An arginine juts from a helix of our target, a bacterial DUF503 domain-containing protein, placing a positive charge among several glutamates. Beside that helix run strands bearing leucine, isoleucine and tyrosine side chains, and our binder, a nanobody, is modelled across both.

The target sequence: MKCCLGLLTVELHFGESRSLKDRRRIMNSVKERIRQRFNVSVAEADFGDVWQRGGLIISGAAVTPAAVEQCFRSLLSFLEEDPRILVISPQIRYYE

The starting nanobody: QVQLQESGGGLVQAGDSLRLSCAASGRTYNRGATGWFRQAPGKEREFVAGIKWNGGNQHYADFVKGRFTISRDNVKNTVYLQMNSLKPEDTAVYYCAADYEDTDNNYFFLKMYWGQGTQVTVSS

Structure prediction before any mutation:
């Protein structure tokens, strides 16, 4: 069976005027919006209490690497258009 | 291939200003975000400021508190960090980083490219 698994990891930064409560609400909104638009699995990375930053771990499966790429390009564009967050250090790995 | 070169660091007194520059060679800053990070001895690298590819949305770490301003000069392909009201706790190596699409190979990749860093030292 031919298949490809993609792993996308991103770090998110919130604006300096955001409270911790607002940052939690934004992260939950971002996860829900990803799940509604993309056929992917999404989880938060745990940074503990040391830093005020968020992280997302996203996986997608498709028949080809090109299909995974198209999904992740669209997902990154979707995240980058959100003014509430800055996407930094996005990384993609492919597994065949 | 992208190379990032920081400049403008130095030794200054508390309350002084510095302007850091990050010049890109090989490609223009058309896509992704460009940011500044810093690392003090014994600490993890931390985000300072970032600017989206369109130049319209700037993001700052909470500790900046209006003291720093990030900006972009598209003609020079350079991103700046204006650092005002510097404090001793701002002492660190400052790194420029940018996200670029890979120009090679069969797969789409985003890569984070890093500069070599520039030392900023703020004495009391």
């Amino acid at each position: 069976m031919k298949c490809c698994l993609g792993l996308l990891t991103v770090e998110l930064h919130f604006g300096e005027s955001r409270s911790l409560k607002d940052r939690r609400r934004i992260m939950n909104s971002v996860k829900e919006r990803i799940r509604q638009r993309f056929n992917v699995s999404v989880a938060e990375a745990d940074f503990g209490d040391v830093w005020q930053r968020g992280g997302l771990i996203i996986s997608g499966a498709a028949v080809t690497p090109a299909a995974v790429e198209q999904c992740f390009r669209s997902l990154l564009s979707f995240l980058e258009e959100d003014p509430r967050i800055l996407v930094i250090s996005p990384q993609i790995r492919y597994y065949e | 291939q992208v190379q990032l070169q920081e400049s403008g660091g130095g030794l200054v007194q508390a309350g002084d200003s510095l302007r850091l520059s990050c010049a890109a060679s090989g490609r223009t800053y058309n896509r992704g975000a460009t940011g500044w990070f810093r690392q003090a001895p014994g600490k993890e690298r931390e985000f300072v400021a970032g600017i989206k590819w369109n130049g319209g949305n700037q993001h700052y770490a909470d500790f900046v508190k209006g003291r720093f301003t990030i900006s972009r000069d598209n003609v020079k392909n350079t991103v700046y960090l204006q650092m005002n009201s510097l404090k001793p706790e701002d002492t660190a190596v400052y790194y420029c980083a940018a996200d670029y699409e890979d120009t090679d190979n069969n797969y789409f990749f985003l890569k984070m490219y890093w500069g070599q860093g520039t030392q900023v030292t703020v004495s009391s």

Every structure and binding outcome here comes from computation rather than measurement. Residues are numbered sequentially along each chain, not by an antibody scheme.

At the start, the nanobody's CDR3 loop spans helix and strands, while CDR1, CDR2 and part of the framework gather around target Leu86 and Ile88. Each candidate mutates the baseline, the best nanobody so far.

With lysine 52 to phenylalanine in CDR2 and phenylalanine 108 to tyrosine in CDR3, the modelled complex seems more loosely bound. Lys52 hydrogen-bonds to the target backbone at Glu80, Asp82 and Ile85, which phenylalanine's side chain cannot do. Tyrosine adds a hydroxyl to a ring lying against target Leu76 and Ile92. Either could hurt, but no reliable pose emerges.

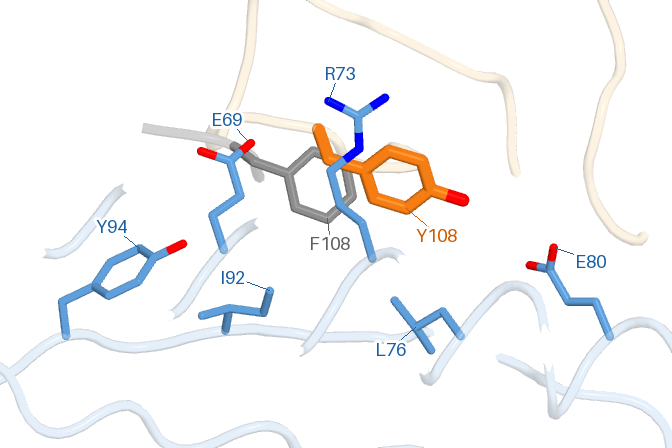
Phenylalanine 108 (gray) to tyrosine (orange), with target residues including Arg73, Leu76 and Ile92 in blue. Each close-up shows one of several predicted models, with close polar atoms joined by dashes; the discussion ignores those that don't recur across predictions.

Versus the baseline, the aspartate 99 to glutamate candidate is predicted to be the weaker binder. Asp99, in CDR3, rests against target Pro90. Glutamate keeps the charge, so its extra length may be the trouble, though its placement is too uncertain to tell.

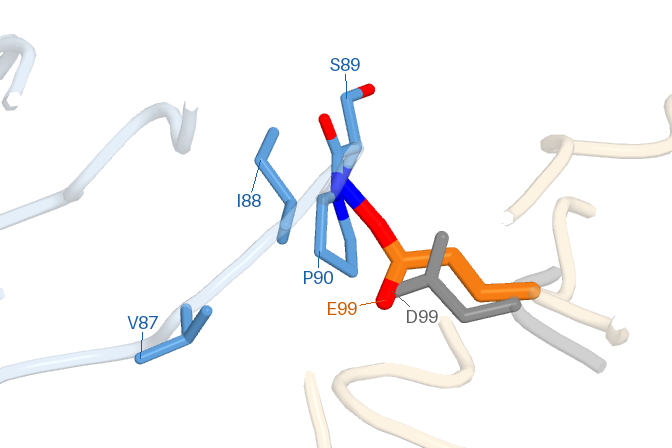
Aspartate 99 to glutamate, beside target Val87 through Pro90.

As a result of glutamate 101 to leucine and methionine 112 to leucine, predicted affinity falls sharply. In CDR3, Glu101 forms a salt bridge with target Arg73, the helix arginine, and Met112 lies against target Ile88 and Ser89. Leucine cannot keep that bridge and is less flexible than methionine. No dependable pose results, and the two effects can't be separated.

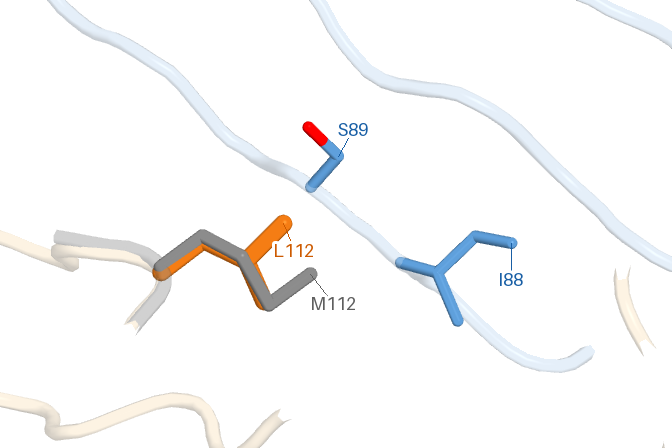
Methionine 112 to leucine, overlaid on the baseline pose near target Ile88 and Ser89.

Swapping tyrosine 107 to arginine is expected to make the nanobody a stronger binder. Arginine keeps this CDR3 position's packing against target Pro65 and Tyr94, and turns a hydrogen bond with target Glu96 into a salt bridge, a likely source of the gain. Elsewhere, the nanobody adds hydrogen bonds to target Gln52 and Pro83, while its Leu110 leaves target Leu76. This becomes the baseline.

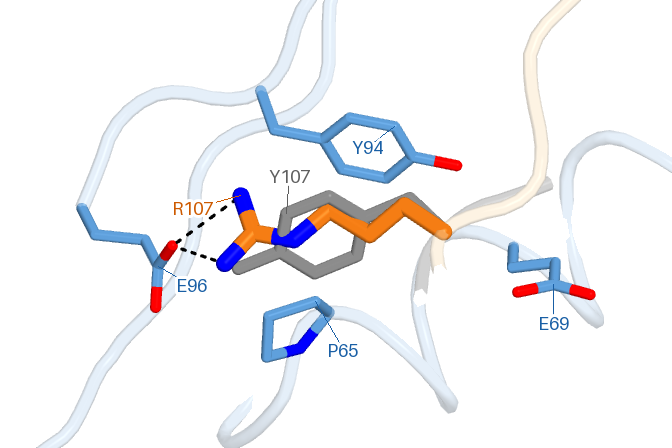
Tyrosine 107 to arginine, among target Pro65, Glu69, Tyr94 and Glu96.

With aspartate 99 to lysine and glutamate 101 to tryptophan, the predicted complex seems far more loosely bound. Asp99 hydrogen-bonds to the backbone of target Ser89, and Glu101 pairs with target Arg73. The new pose is unreliable, but trading both acids for a positive charge and a bulky ring plausibly disrupts those interactions.

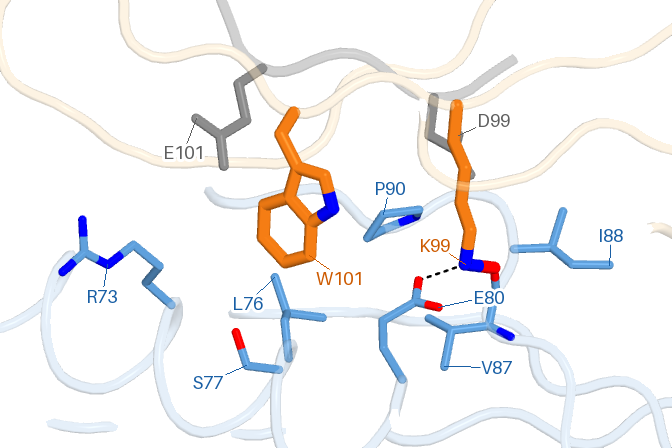
Aspartate 99 to lysine and glutamate 101 to tryptophan, near target Arg73, Glu80 and Pro90.

Against the baseline, a candidate carrying glycine 32 to lysine and arginine 107 to lysine is computed to bind more weakly. In CDR1, Lys32 replaces a backbone hydrogen bond to target Glu80 with a salt bridge, but its neighbor Arg31 loses its own bridge to that glutamate. Lys107 still pairs with target Glu96 but lets go of Tyr94.

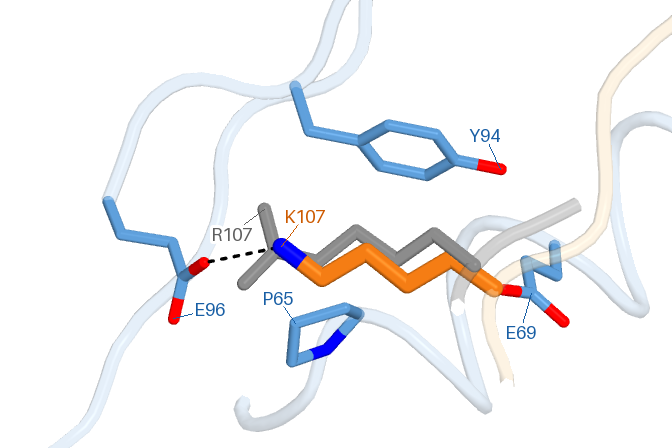
Arginine 107 to lysine, with target Pro65, Glu69, Tyr94 and Glu96.

After arginine 107 to lysine alone, predicted affinity roughly holds. Lysine preserves the packing against target Pro65 and Tyr94 and the bridge to Glu96, although binder His59 loses its hydrogen bond to target Pro83. Either positive residue seems to serve, which points to Lys32 as the previous candidate's problem. The baseline keeps arginine.

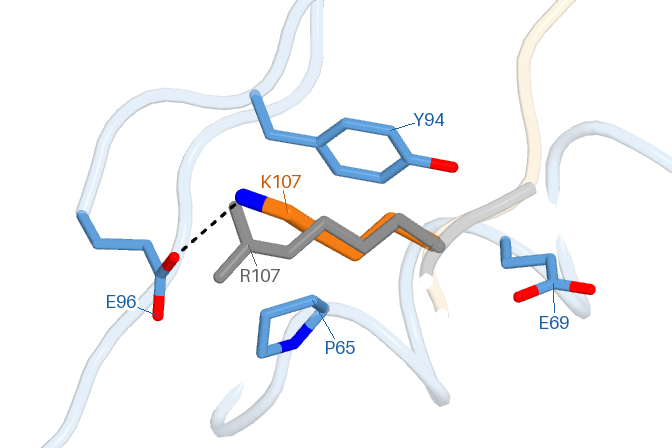
Arginine 107 to lysine, beside target Pro65, Tyr94 and Glu96.

Changing arginine 107 to glutamine is predicted to leave a weaker binder. Glutamine still meets target Tyr94 but loses Pro65 and the Glu96 bridge, and the nanobody's backbone drops hydrogen bonds to target Gln52 and Tyr94. Polarity without charge appears to be a poor substitute here.

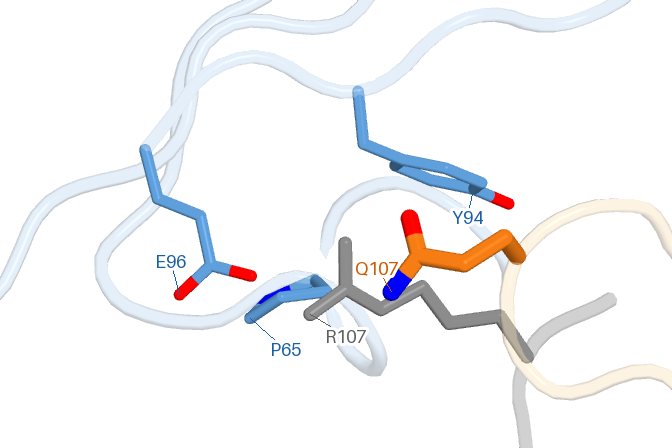
Arginine 107 to glutamine, near target Pro65, Tyr94 and Glu96.

With leucine 110 to valine, the modelled complex seems more tightly bound. Valine stays against target Pro90 and gives up Ile92. The gains come nearby: binder Arg107 adds a salt bridge to target Glu69, and binder Phe108 reaches target Phe72. The smaller side chain may let CDR3 settle closer to the helix. Val110 joins the baseline.

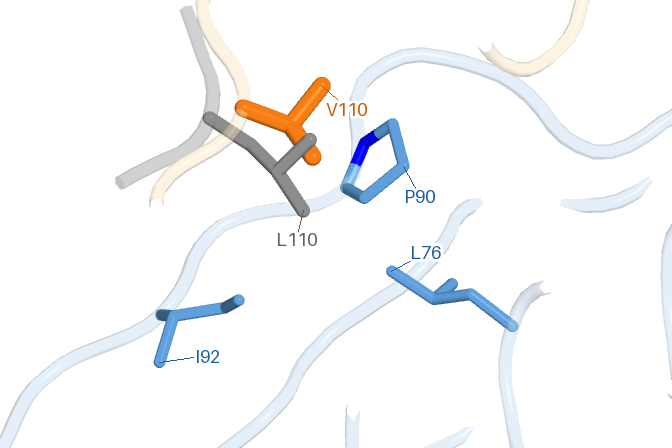
Leucine 110 to valine, with target Leu76, Pro90 and Ile92.

Versus this baseline, the threonine 103 to tyrosine candidate is predicted to bind about equally well. Thr103, in CDR3, has no consistent partner, whereas tyrosine hydrogen-bonds to target Arg73. Binder Phe108 loses touch with target Phe72, perhaps cancelling the benefit. The mutation is not kept.

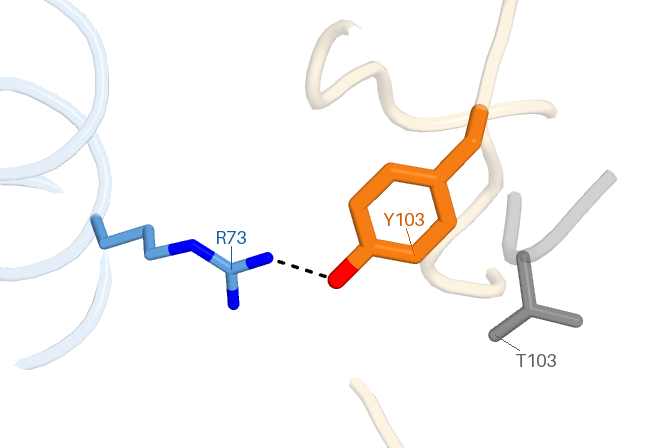
Threonine 103 to tyrosine near target Arg73, with the earlier binder overlaid on the new pose.

Following aspartate 99 to asparagine, computed affinity stays about level. Asparagine remains against target Pro90, and its hydrogen bond moves along the target backbone from Ser89 to Val87. Binder Met112 picks up target Ile88, while binder Gly32 loses its bond to target Glu80. Given the glutamate result, size may matter more here than negative charge. Asp99 stays.

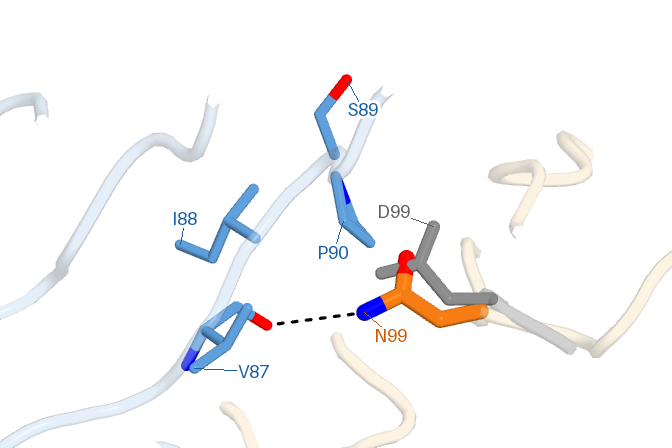
Aspartate 99 to asparagine, alongside target Val87, Ser89 and Pro90.

Swapping phenylalanine 108 to isoleucine is expected to leave a far weaker binder. The ring nestles among target Glu69, Phe72, Arg73, Leu76 and Ile92. Isoleucine keeps the backbone hydrogen bond to target Tyr94 but packs against only Glu69 and Arg73, and binder Arg107 loses its bridge to target Glu69. Being hydrophobic is apparently not enough without the ring's reach.

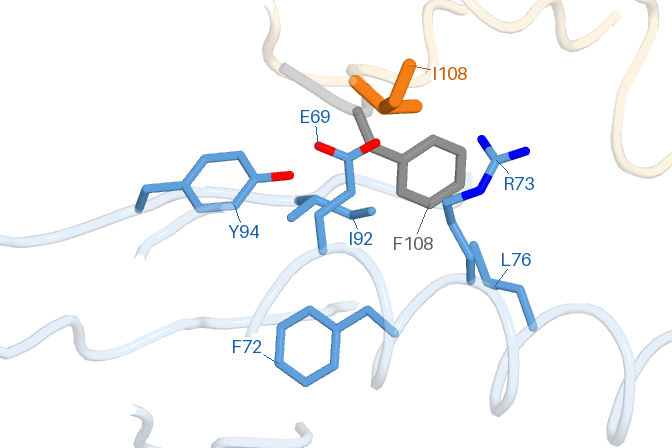
Phenylalanine 108 to isoleucine, among target Phe72, Arg73, Leu76 and Ile92.

With histidine 59 to glutamine and phenylalanine 108 to glutamine, the computed complex seems much more loosely bound. His59, in CDR2, hydrogen-bonds to the target backbone at Gly15 and Pro83 and leans on Ile85 and Leu86. Both rings give way to flexible amides, probably at a cost in packing, but there is no trustworthy pose and neither mutation is tested alone.

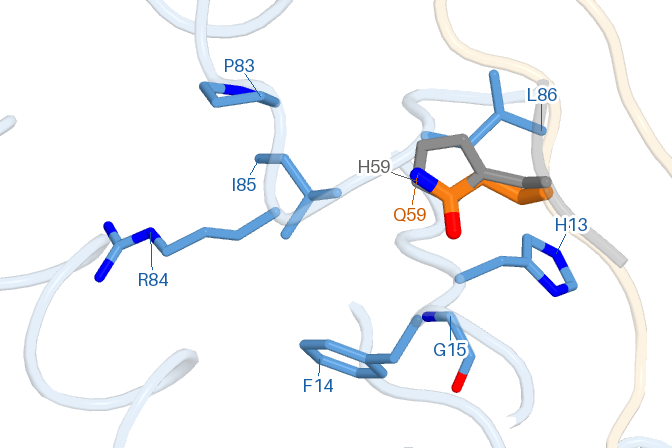
Histidine 59 to glutamine, near target Gly15, Pro83, Ile85 and Leu86.

Next to the baseline, the candidate with glycine 32 to leucine and arginine 107 to glutamine is predicted to be weaker. Leu32 loses glycine's backbone bond to target Glu80 and finds no lasting contact, while binder Arg31 loses contacts with target Ser77 and Glu80. Gln107, already unfavorable alone, forfeits the bridges to target Glu69 and Glu96. A new bridge from binder Asp62 to target Arg23 does not appear to compensate.

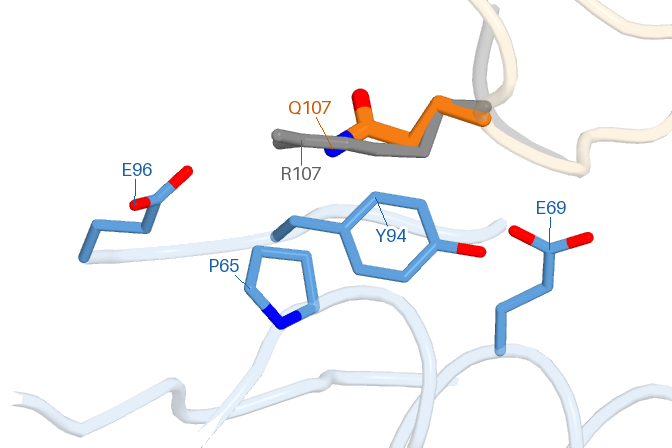
Arginine 107 to glutamine, with target Pro65, Glu69, Tyr94 and Glu96.

As a result of glycine 50 to lysine and phenylalanine 108 to aspartate, predicted affinity drops steeply. Gly50, in CDR2, only grazes target Leu86, and Phe108 occupies the hydrophobic patch between helix and strand. Both mutations bring charge to greasy surfaces, a plausible penalty, though no convincing pose is available to check.

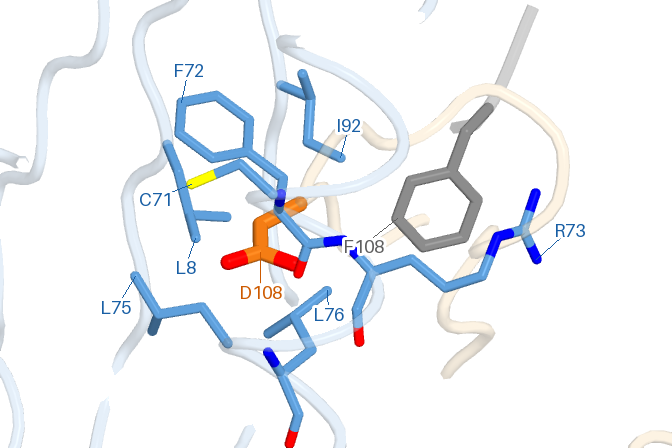
Phenylalanine 108 to aspartate, overlaid on the baseline pose near target Phe72, Leu76 and Ile92.

Changing lysine 52 to alanine and arginine 107 to lysine is expected to weaken binding. Alanine cannot make lysine's hydrogen bonds to the target backbone, and the nanobody shifts, with its Trp53 and Asn57 now bonding to target Glu80, Asp82 and Ile85. Lys107, tolerated earlier, makes no salt bridges here and merely brushes target Tyr94. Lys52 may help fix the pose, though this pair does not isolate it.

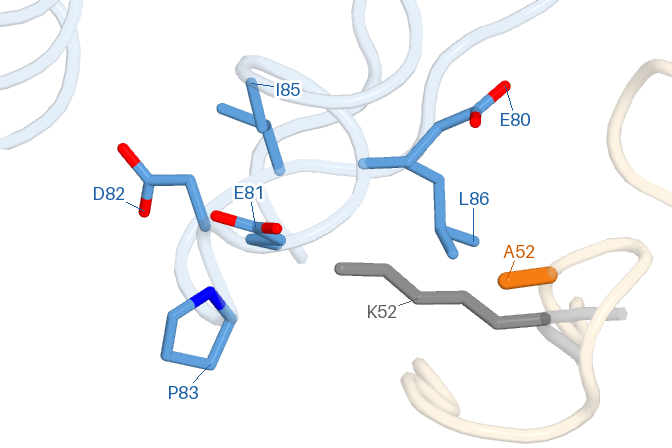
Lysine 52 to alanine, beside target Glu80, Asp82, Ile85 and Leu86.

With phenylalanine 108 to serine, the modelled complex seems far more loosely bound. No pose can be assigned with confidence, but small, polar serine presumably cannot cover target Phe72, Leu76 and Ile92 as the ring does.

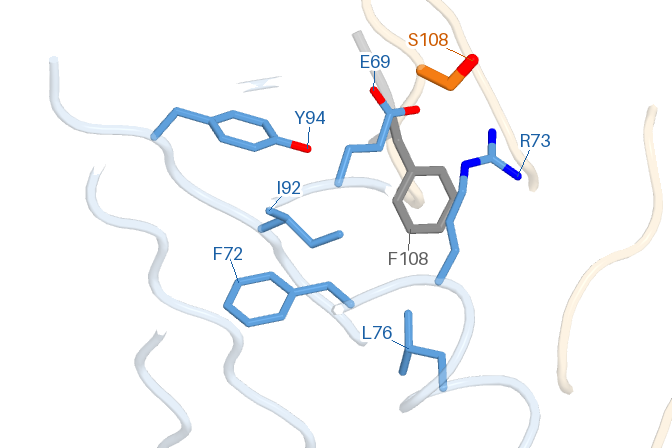
Phenylalanine 108 to serine, among target Phe72, Leu76, Ile92 and Tyr94.

Versus the baseline, the candidate with asparagine 106 to proline and phenylalanine 109 to glutamine is predicted to be the stronger binder. Phe109 lies against target Ile92 and Tyr94. Glutamine gives up Tyr94, stays against Ile92 and adds a hydrogen bond to its backbone. Pro106, like the asparagine, only skims target Glu69, but it may stiffen CDR3. Either mutation could be responsible, and both are kept.

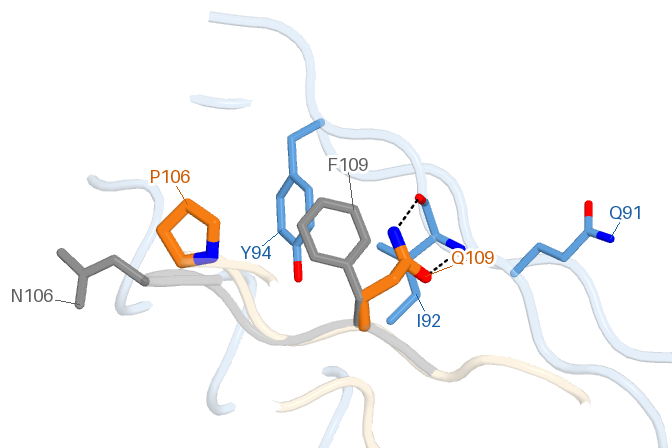
Phenylalanine 109 to glutamine and asparagine 106 to proline, with target Gln91, Ile92 and Tyr94.

That candidate is the best overall, combining asparagine 106 to proline, tyrosine 107 to arginine, phenylalanine 109 to glutamine and leucine 110 to valine. Its interface is modelled confidently, and it is predicted to bind far better than the starting nanobody.

Its sequence: QVQLQESGGGLVQAGDSLRLSCAASGRTYNRGATGWFRQAPGKEREFVAGIKWNGGNQHYADFVKGRFTISRDNVKNTVYLQMNSLKPEDTAVYYCAADYEDTDNPRFQVKMYWGQGTQVTVSS

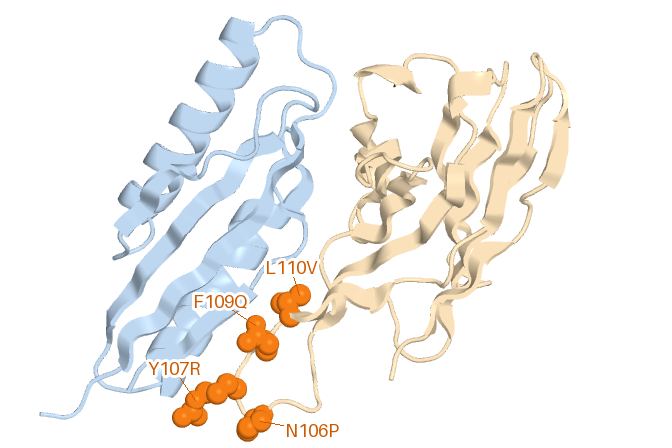
The whole final complex, with the target pale blue, the binder pale orange and side chains that differ from the start as orange spheres.

The predictions favor a binder whose CDR3 fits closely between the target's helix and strands. They favor phenylalanine at binder position 108, against target Phe72, Leu76 and Ile92, and a long, positive side chain at 107, within reach of target Glu69 and Glu96. Compact valine suits position 110 beside target Pro90, and Pro106 with Gln109 is favored as a pair. Position 99 seems to need a short side chain that can hydrogen-bond to the target backbone, either aspartate or asparagine.

On less direct evidence, from paired mutations, the predictions also favor keeping binder Glu101 opposite target Arg73, binder Lys52 and His59 bonded to the target backbone, and glycine at binder position 32 beside target Glu80. They argue against lengthening residue 99, adding bulk at 32, neutralizing 107 and, most of all, giving up the aromatic ring at 108.